# Mutations in a minibinder against bacterial thioredoxin

Target, bacterial thioredoxin: MMGTTMSSNKIVKVSDADFDQKVVKTQGLTIVDFWAEWCAPCRMIAPLLEELADEYSGKVTIAKLNVDENPRTAARYGIRSIPTLLLFKGGERVDQVIGAVPRNVIQSKIGAHLD

Starting minibinder: MKEFKEFIKEIMKKDFKKNAKKKYKEFAEEFDEELFENTFKFFKETYKDEEEVEELFKEWMIKQFEFYLKNQ

This is the structural model for those sequences.
Amino acid sequence: MMGTTMSSNKIVKVSDADFDQKVVKTQGLTIVDFWAEWCAPCRMIAPLLEELADEYSGKVTIAKLNVDENPRTAARYGIRSIPTLLLFKGGERVDQVIGAVPRNVIQSKIGAHLD
Amino acid sequence: MKEFKEFIKEIMKKDFKKNAKKKYKEFAEEFDEELFENTFKFFKETYKDEEEVEELFKEWMIKQFEFYLKNQ
């Protein structure tokens, strides 16, 4: 079951410059992780996101946006705390996860929006 | 909730100066209690050393307040 050809860069890095192209103008389900180096809980969930990116390859795109480097997008979506995961479907925000949570909470959110 | 409220009281007493107290109160009122409950619970489940949990959570809370101020 290796039909999806995600390379070694399974997590999509997004920025103020390419957010529209990579997230807003994309049809599928995309999860954007808003994070920063100073955020210990962000670093704690990063391995979970790597695992989920592998598990849902071809079904869900997982992206990361550093809020210190990309303040315009963080402001655009009203991000006032991190970690925050925003879920986009068809380019529109459909859900969110506030704070650090276990894997099964994130998977439940994914399941709710895949169909 | 009682555990979360007690922890916030200690942080406010120890780590924030009087001049920042009003802004911290606004920060606390605007932030989702779910954010802190989720993340505090996650820290407790991940680390076994209570002192380490408290220190990491405190450091994260201070940085969240700074982030809040920057993004008003």

All structures and effects on binding described here were computed rather than measured.

## Mutant 1: arginine in place of Phe42, tyrosine in place of Thr46

In the starting design, which served as the reference, binder Phe42 lay against target Met44, Ile45, Ala100 and Val101, and binder Thr46 touched Met44. With both replaced, predicted binding was about the same, and neither mutation was kept.

Arg42 traded the ring's packing for a hydrogen bond to the target's Ala100 backbone, while binder Thr39 lost its own bond there. Tyr46 still touched target Met44, and binder Trp60 reached target Trp38. Gains and losses may have cancelled.

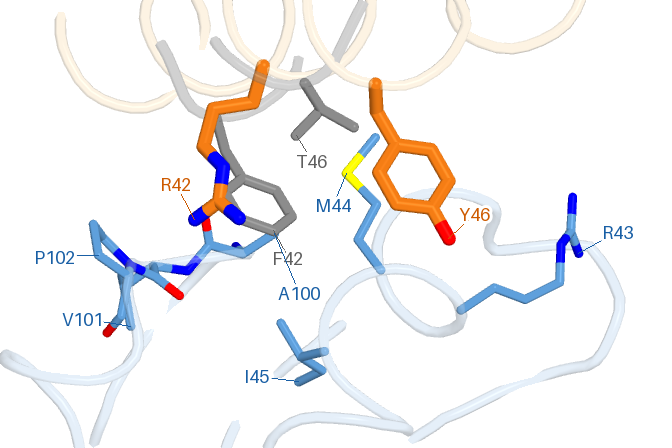
Arginine in place of Phe42 and tyrosine in place of Thr46, with old side chains gray, new ones orange and target residues, including Met44 and Ala100, blue. The close-ups each come from a single predicted structure, whose polar contacts are dashed; some don't hold up in repeat predictions, and the text doesn't count them.

## Mutant 2: leucine in place of Trp60

Trp60, in binder helix 4, contacted target Cys39 and Pro41 and hydrogen-bonded to the target's Ile82 backbone. Leucine left predicted binding essentially unchanged, so the reference stayed.

Leu60 retained only the Pro41 contact, while binder Glu34 gained one with target Ile98. The indole's hydrogen bond seemed dispensable in this setting.

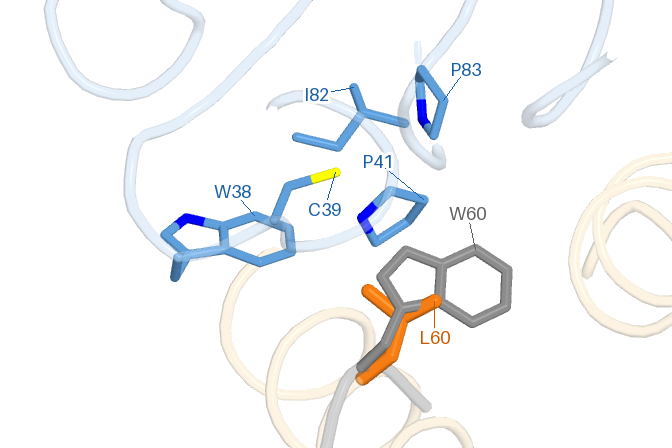
Leucine in place of Trp60, near target Cys39, Pro41 and Ile82.

## Mutant 3: valine in place of Thr39, phenylalanine in place of Gln64

Binder Thr39 touched target Pro41, and binder Gln64 touched target Trp38 and Ser81. They also hydrogen-bonded to the target backbone, at Ala100 and Ile82 respectively. The mutant was predicted to bind worse and was dropped.

It could not be placed reliably on the target. Neither new side chain can form hydrogen bonds, which may explain the loss, although their effects were not separated.

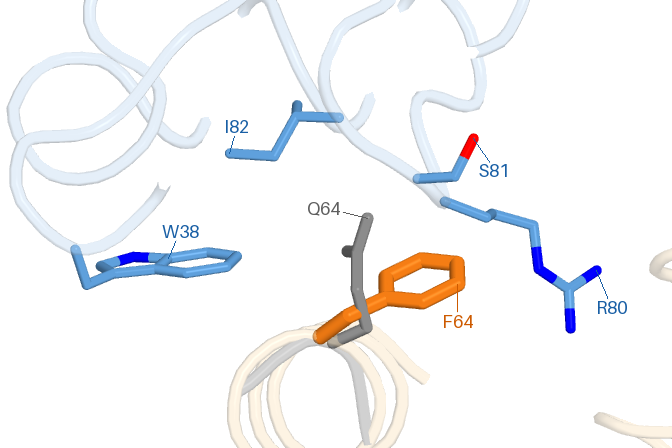
Phenylalanine in place of Gln64, with target Trp38, Ser81 and Ile82.

## Mutant 4: tryptophan in place of Phe31

Phe31, in a binder loop, rested against target Arg80 and Ser81. Enlarging the ring made little difference to predicted binding, and phenylalanine was retained.

Trp31 touched only Ser81, so the extra aromatic surface apparently found nothing useful to cover.

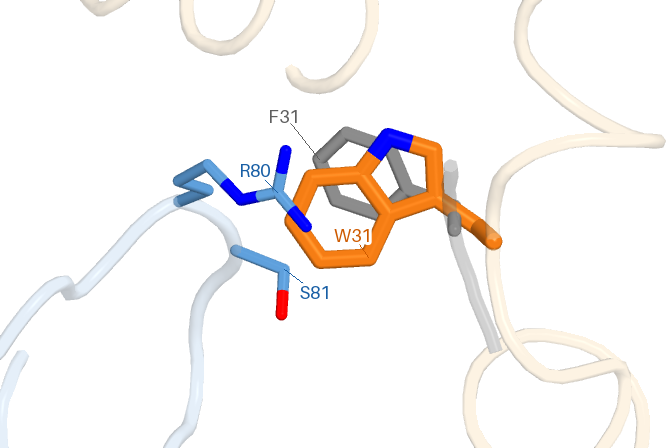
Tryptophan in place of Phe31, beside target Arg80 and Ser81.

## Mutant 5: alanine in place of Leu35

Leu35, in binder helix 3, leaned on target Ile98. Alanine was expected to enhance affinity, and this mutant became the reference.

Ala35 only grazed target Ser81, Ile98 and Gly99. The backbone of binder Glu30 gained a hydrogen bond to target Arg80, while binder Trp60 lost contact with target Cys39, and binder Phe67 with target Ile79 and Ser81. A smaller side chain may have let the helix settle more comfortably against the target's strand.

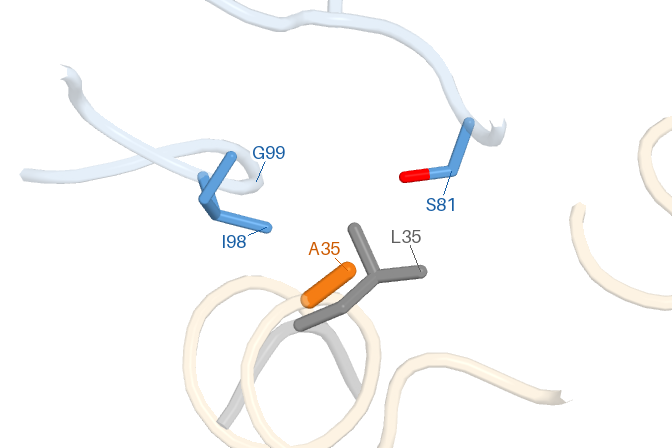
Alanine in place of Leu35, with target Ser81, Ile98 and Gly99.

## Mutant 6: tyrosine in place of Thr39

From binder helix 3, Thr39 still touched target Pro41 and bonded to the backbone of target Ala100. Predicted binding was sharply reduced with tyrosine, which was discarded.

No dependable bound arrangement emerged. The bulky ring probably could not fit where threonine had sat, and its hydroxyl would lie too far out to make the same bond.

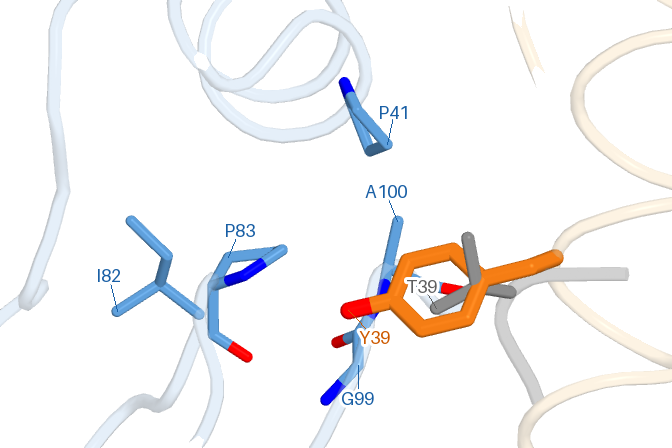
Tyrosine in place of Thr39, with target Pro41, Pro83 and Ala100.

## Mutant 7: alanine in place of Thr39, glutamine in place of Phe67

Binder Thr39 linked target Pro41 and Ala100, while binder Phe67, in helix 4, covered target Trp38, Val67 and Arg80. This mutant was predicted to bind far worse, and the reference stood.

Its position was too uncertain for contacts to be assigned. Losing the threonine hydroxyl, putting a polar amide against a largely nonpolar patch, or both could have been responsible.

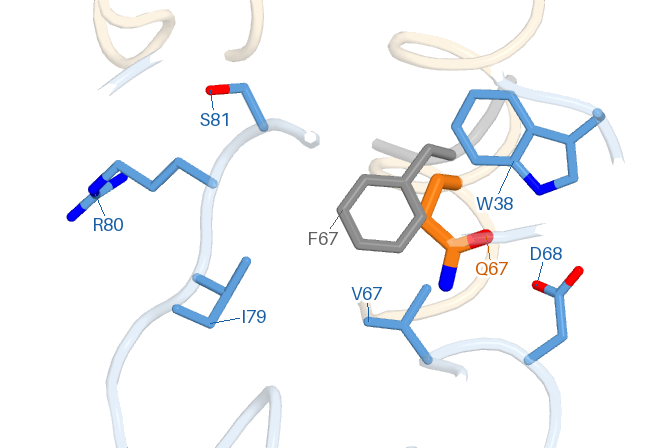
Glutamine in place of Phe67, with target Trp38, Val67 and Arg80.

## Mutant 8: serine in place of Thr39, asparagine in place of Phe43

Binder Thr39 and Phe43 both touched target Pro41, with the former also bonded to target Ala100 and the latter against target Met44. The pair of mutations was expected to reduce affinity and was not kept.

Ser39 preserved the hydrogen bond, but neither new residue packed against Pro41, and Asn43 hardly reached Met44. Binder Asn38 lost its hold on target Ile98 and Val101, and binder Glu30 its bond to target Arg80. Thinner packing along helix 3 may have outweighed new contacts made by helix 4.

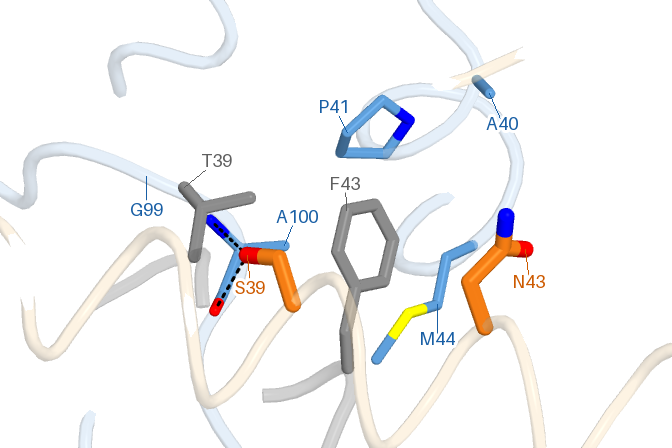
Serine in place of Thr39 and asparagine in place of Phe43, near target Pro41, Met44 and Ala100.

## Mutant 9: aspartate in place of Glu30, leucine in place of Lys63

Binder Glu30 bonded through its backbone to target Arg80, and binder Lys63 lay against target Trp38. Predicted binding was reduced, so both original residues stayed.

Asp30 and Leu63 made the same contacts as their predecessors, and binder Phe67 regained target Ser81. The contacts did not explain the decline.

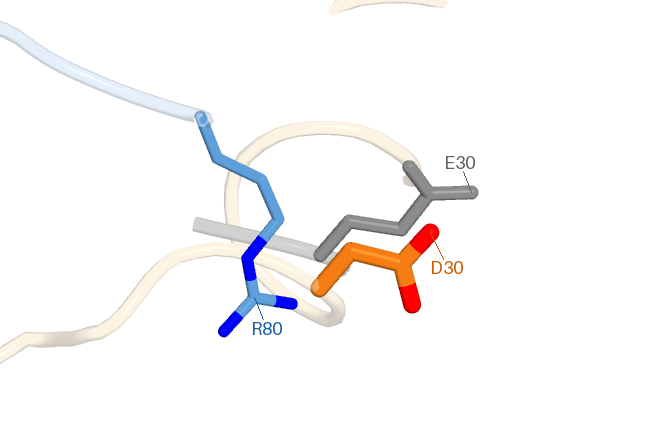
Aspartate in place of Glu30, beside target Arg80.

## Mutant 10: asparagine in place of Thr46, isoleucine in place of Tyr47

Thr46, at the end of binder helix 3, and Tyr47, in the following loop, both contacted target Met44. Predicted binding was improved, and both mutations entered the reference.

Ile47 stayed against Met44, whereas Asn46 only brushed it. A compact aliphatic group may have suited the flexible methionine better than a phenol ring, but either mutation could have supplied the gain.

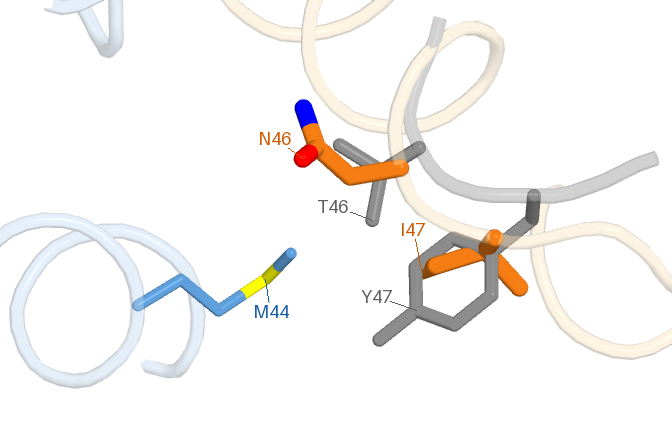
Asparagine in place of Thr46 and isoleucine in place of Tyr47, with target Met44.

## Mutant 11: lysine in place of Glu34, valine in place of Ala35

In the reference, binder Glu34 rested on target Ile98, and binder Ala35 lightly touched target Ser81, Ile98 and Gly99. The mutant was predicted to bind worse and was set aside.

Val35 pressed against Ile98, but Lys34 had no lasting contact. Binder Asn38 lost its bond to the Ile98 backbone, and binder Phe42 lost target Pro102. Renewed bulk at position 35 may have displaced the helix, though the charge reversal could also have mattered.

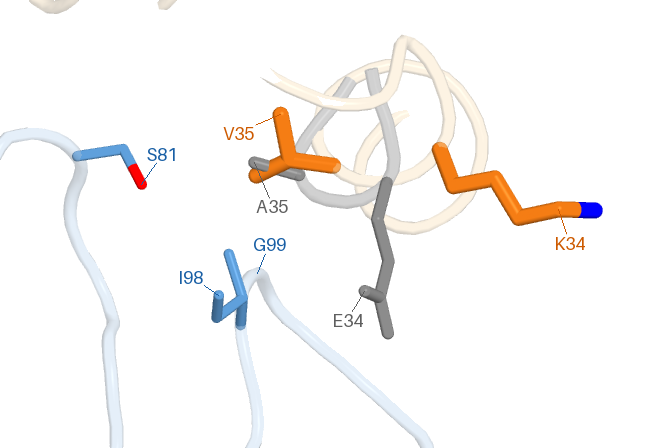
Lysine in place of Glu34 and valine in place of Ala35, near target Ser81, Ile98 and Gly99.

## Mutant 12: asparagine in place of Ala20

Ala20, in binder helix 2, had no stable contact with the target. Asparagine was expected to leave affinity much as it was and was not adopted.

Asn20 likewise stayed clear of the target, probably explaining the neutral result, although binder Ala35 now packed against target Ile98.

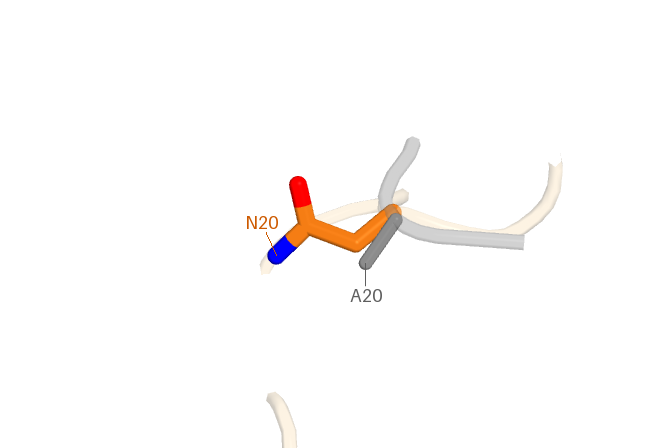
Asparagine in place of Ala20, with no target residue close enough to draw.

## Mutant 13: glutamate in place of Asp49, phenylalanine in place of Glu54

Neither Asp49, in a binder loop, nor Glu54, in binder helix 4, consistently touched the target. Predicted binding was effectively unchanged, and the reference was retained.

The new residues found no steady partners either. Added hydrophobic surface presumably offered little without target surface to bury it against.

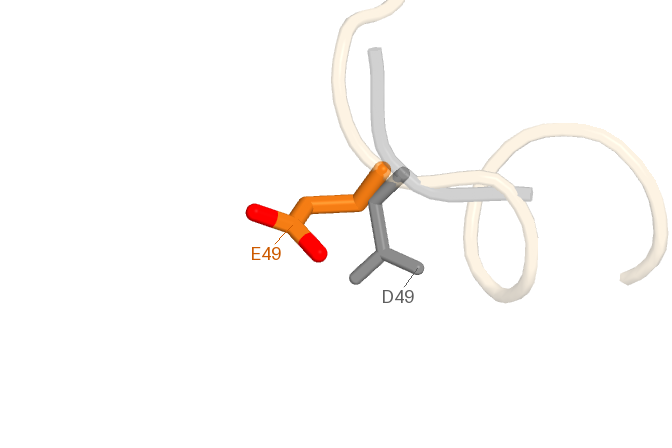
Glutamate in place of Asp49, with no target residue near enough to show.

## Mutant 14: valine in place of Phe42, isoleucine in place of Trp60

Binder Phe42 spanned target Met44, Ile45, Ala100, Val101 and Pro102. Binder Trp60 touched target Pro41 and bonded to the target's Ile82 backbone. Together the mutations were expected to reduce affinity greatly, and both were dropped.

The complex could not be modelled with confidence. Each ring had been replaced before with little effect, so the cause may have been losing both at once, or introducing β-branched side chains, which suit helices less well than arginine or leucine.

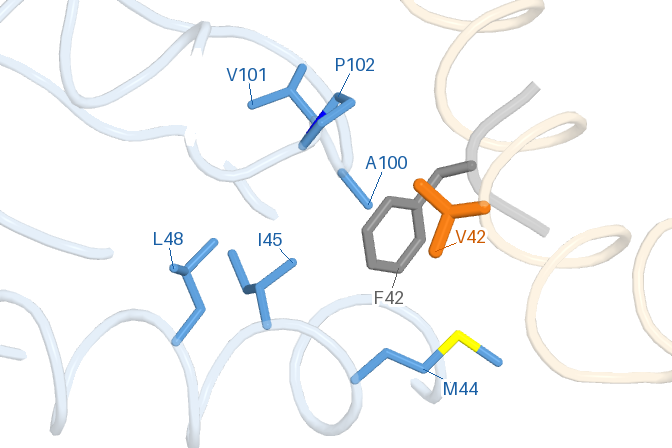
Valine in place of Phe42, with target Met44, Ile45, Val101 and Pro102.

## Mutant 15: glutamate in place of Lys44, asparagine in place of Gln64

Binder Lys44 had no persistent target contact, whereas binder Gln64 touched target Trp38 and Ser81 and bonded to the backbone of target Ile82. The mutant was predicted to bind about as well as the reference and was not carried forward.

Asn64 reproduced the glutamine's contacts, suggesting that a shorter amide could do the same job. Nearby packing shifted, with both gains and losses, and Glu44 remained without a partner on the target.

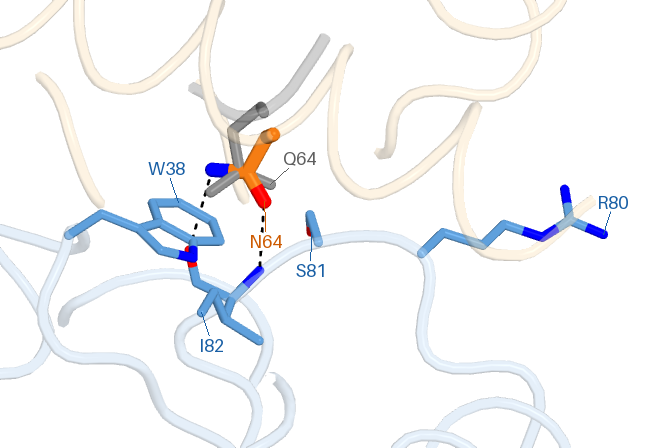
Asparagine in place of Gln64, near target Trp38, Ser81 and Ile82.

## Mutant 16: lysine in place of Phe4, leucine in place of Phe43

Phe4, in binder helix 1, made no regular contact with the target, while binder Phe43 lay against target Pro41 and Met44. This mutant was predicted to bind better and took over as the reference.

Leu43 kept only Met44, and Lys4 did not engage the target. Leucine may have fitted more easily, or lysine may have acted through the binder's fold or charge. No new contact accounted for the gain.

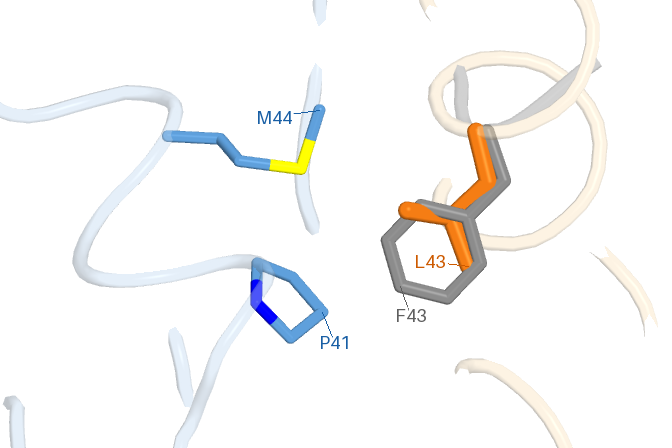
Leucine in place of Phe43, beside target Pro41 and Met44.

## Mutant 17: tyrosine in place of Phe42

Binder Phe42 still covered target Met44, Ile45, Ala100, Val101 and Pro102. Predicted binding stayed about level with tyrosine, so phenylalanine remained.

Tyr42 covered the same residues. Its hydroxyl was apparently accommodated without adding a bond to the target.

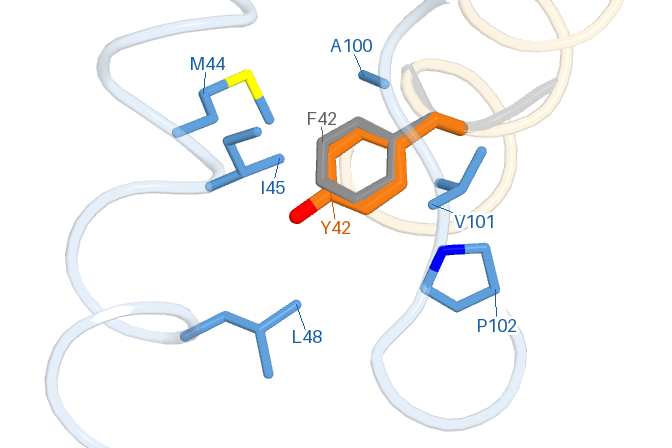
Tyrosine in place of Phe42, with target Met44, Ile45, Ala100 and Val101.

## Mutant 18: aspartate in place of Ala35, tyrosine in place of Phe67

Binder Ala35 skimmed target Ser81, Ile98 and Gly99, and binder Phe67 contacted target Trp38, Val67, Ile79 and Arg80. Predicted binding was greatly reduced, and the mutant was rejected.

Asp35 hydrogen-bonded to Ser81 and touched Ile98, which binder Glu34 no longer reached. Tyr67 kept Trp38 and Val67 but lost Ile79 and Arg80. Partly burying a carboxylate or a hydroxyl may have cost more than the new bond repaid, though neither mutation was tested alone.

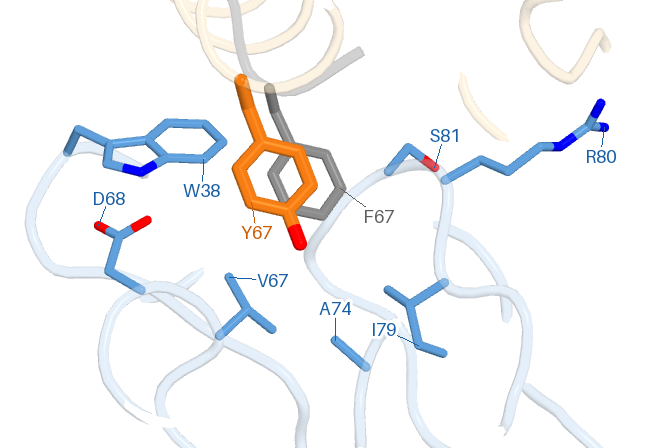
Tyrosine in place of Phe67, with target Trp38, Val67, Ile79 and Arg80.

## The final design

The best design overall was mutant 16: MKEKKEFIKEIMKKDFKKNAKKKYKEFAEEFDEEAFENTFKFLKENIKDEEEVEELFKEWMIKQFEFYLKNQ

It carried lysine in place of Phe4, alanine in place of Leu35, leucine in place of Phe43, asparagine in place of Thr46 and isoleucine in place of Tyr47. It was predicted to bind far better than the starting design, and its interface was modelled with confidence.

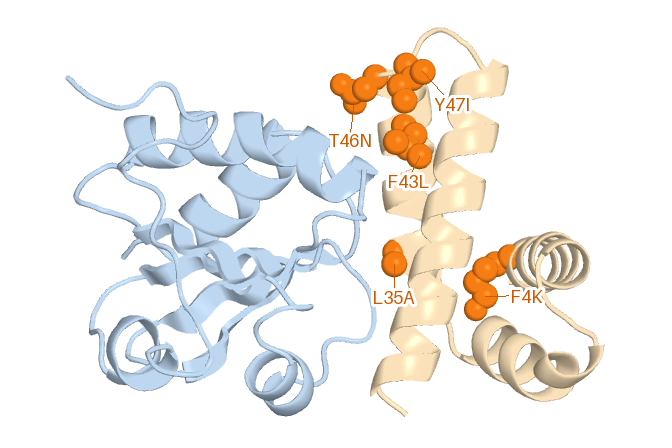
The final complex, with the target pale blue, the binder pale orange and side chains that differ from the start as orange spheres.

## What the predictions favored against thioredoxin

The predictions favored a close-fitting helix 3, with binder Asn38 and Thr39 hydrogen-bonded to the target backbone at Ile98 and Ala100. Every mutant lacking Thr39 fared worse, although only tyrosine was tested alone. At binder position 35, small, uncharged alanine outperformed leucine, and valine and aspartate each appeared in a losing pair.

Nonpolar side chains surrounded these bonds. Phenylalanine or tyrosine at binder position 42 covered target Met44, Ile45 and Ala100 to Pro102, though arginine was tolerated in one pair. Binder Leu43 and Ile47, each introduced alongside another mutation, gave target Met44 aliphatic partners.

In binder helix 4, position 60 accepted tryptophan or leucine against target Pro41, and position 64 accepted either amide for bonding to the target's Ile82 backbone. Binder Lys63 and Phe67 lay against target Trp38, and the paired mutations that replaced either one reduced predicted binding. In the final model, binder Glu30 and Lys70 also formed salt bridges with target Arg80 and Asp68, respectively.

The predictions argued against bulk at binder positions 35 and 39 and, less directly, against charge at 35, added polarity at 67, or β-branched residues at both 42 and 60. Larger rings brought no predicted gain, nor did mutants altered only outside the interface.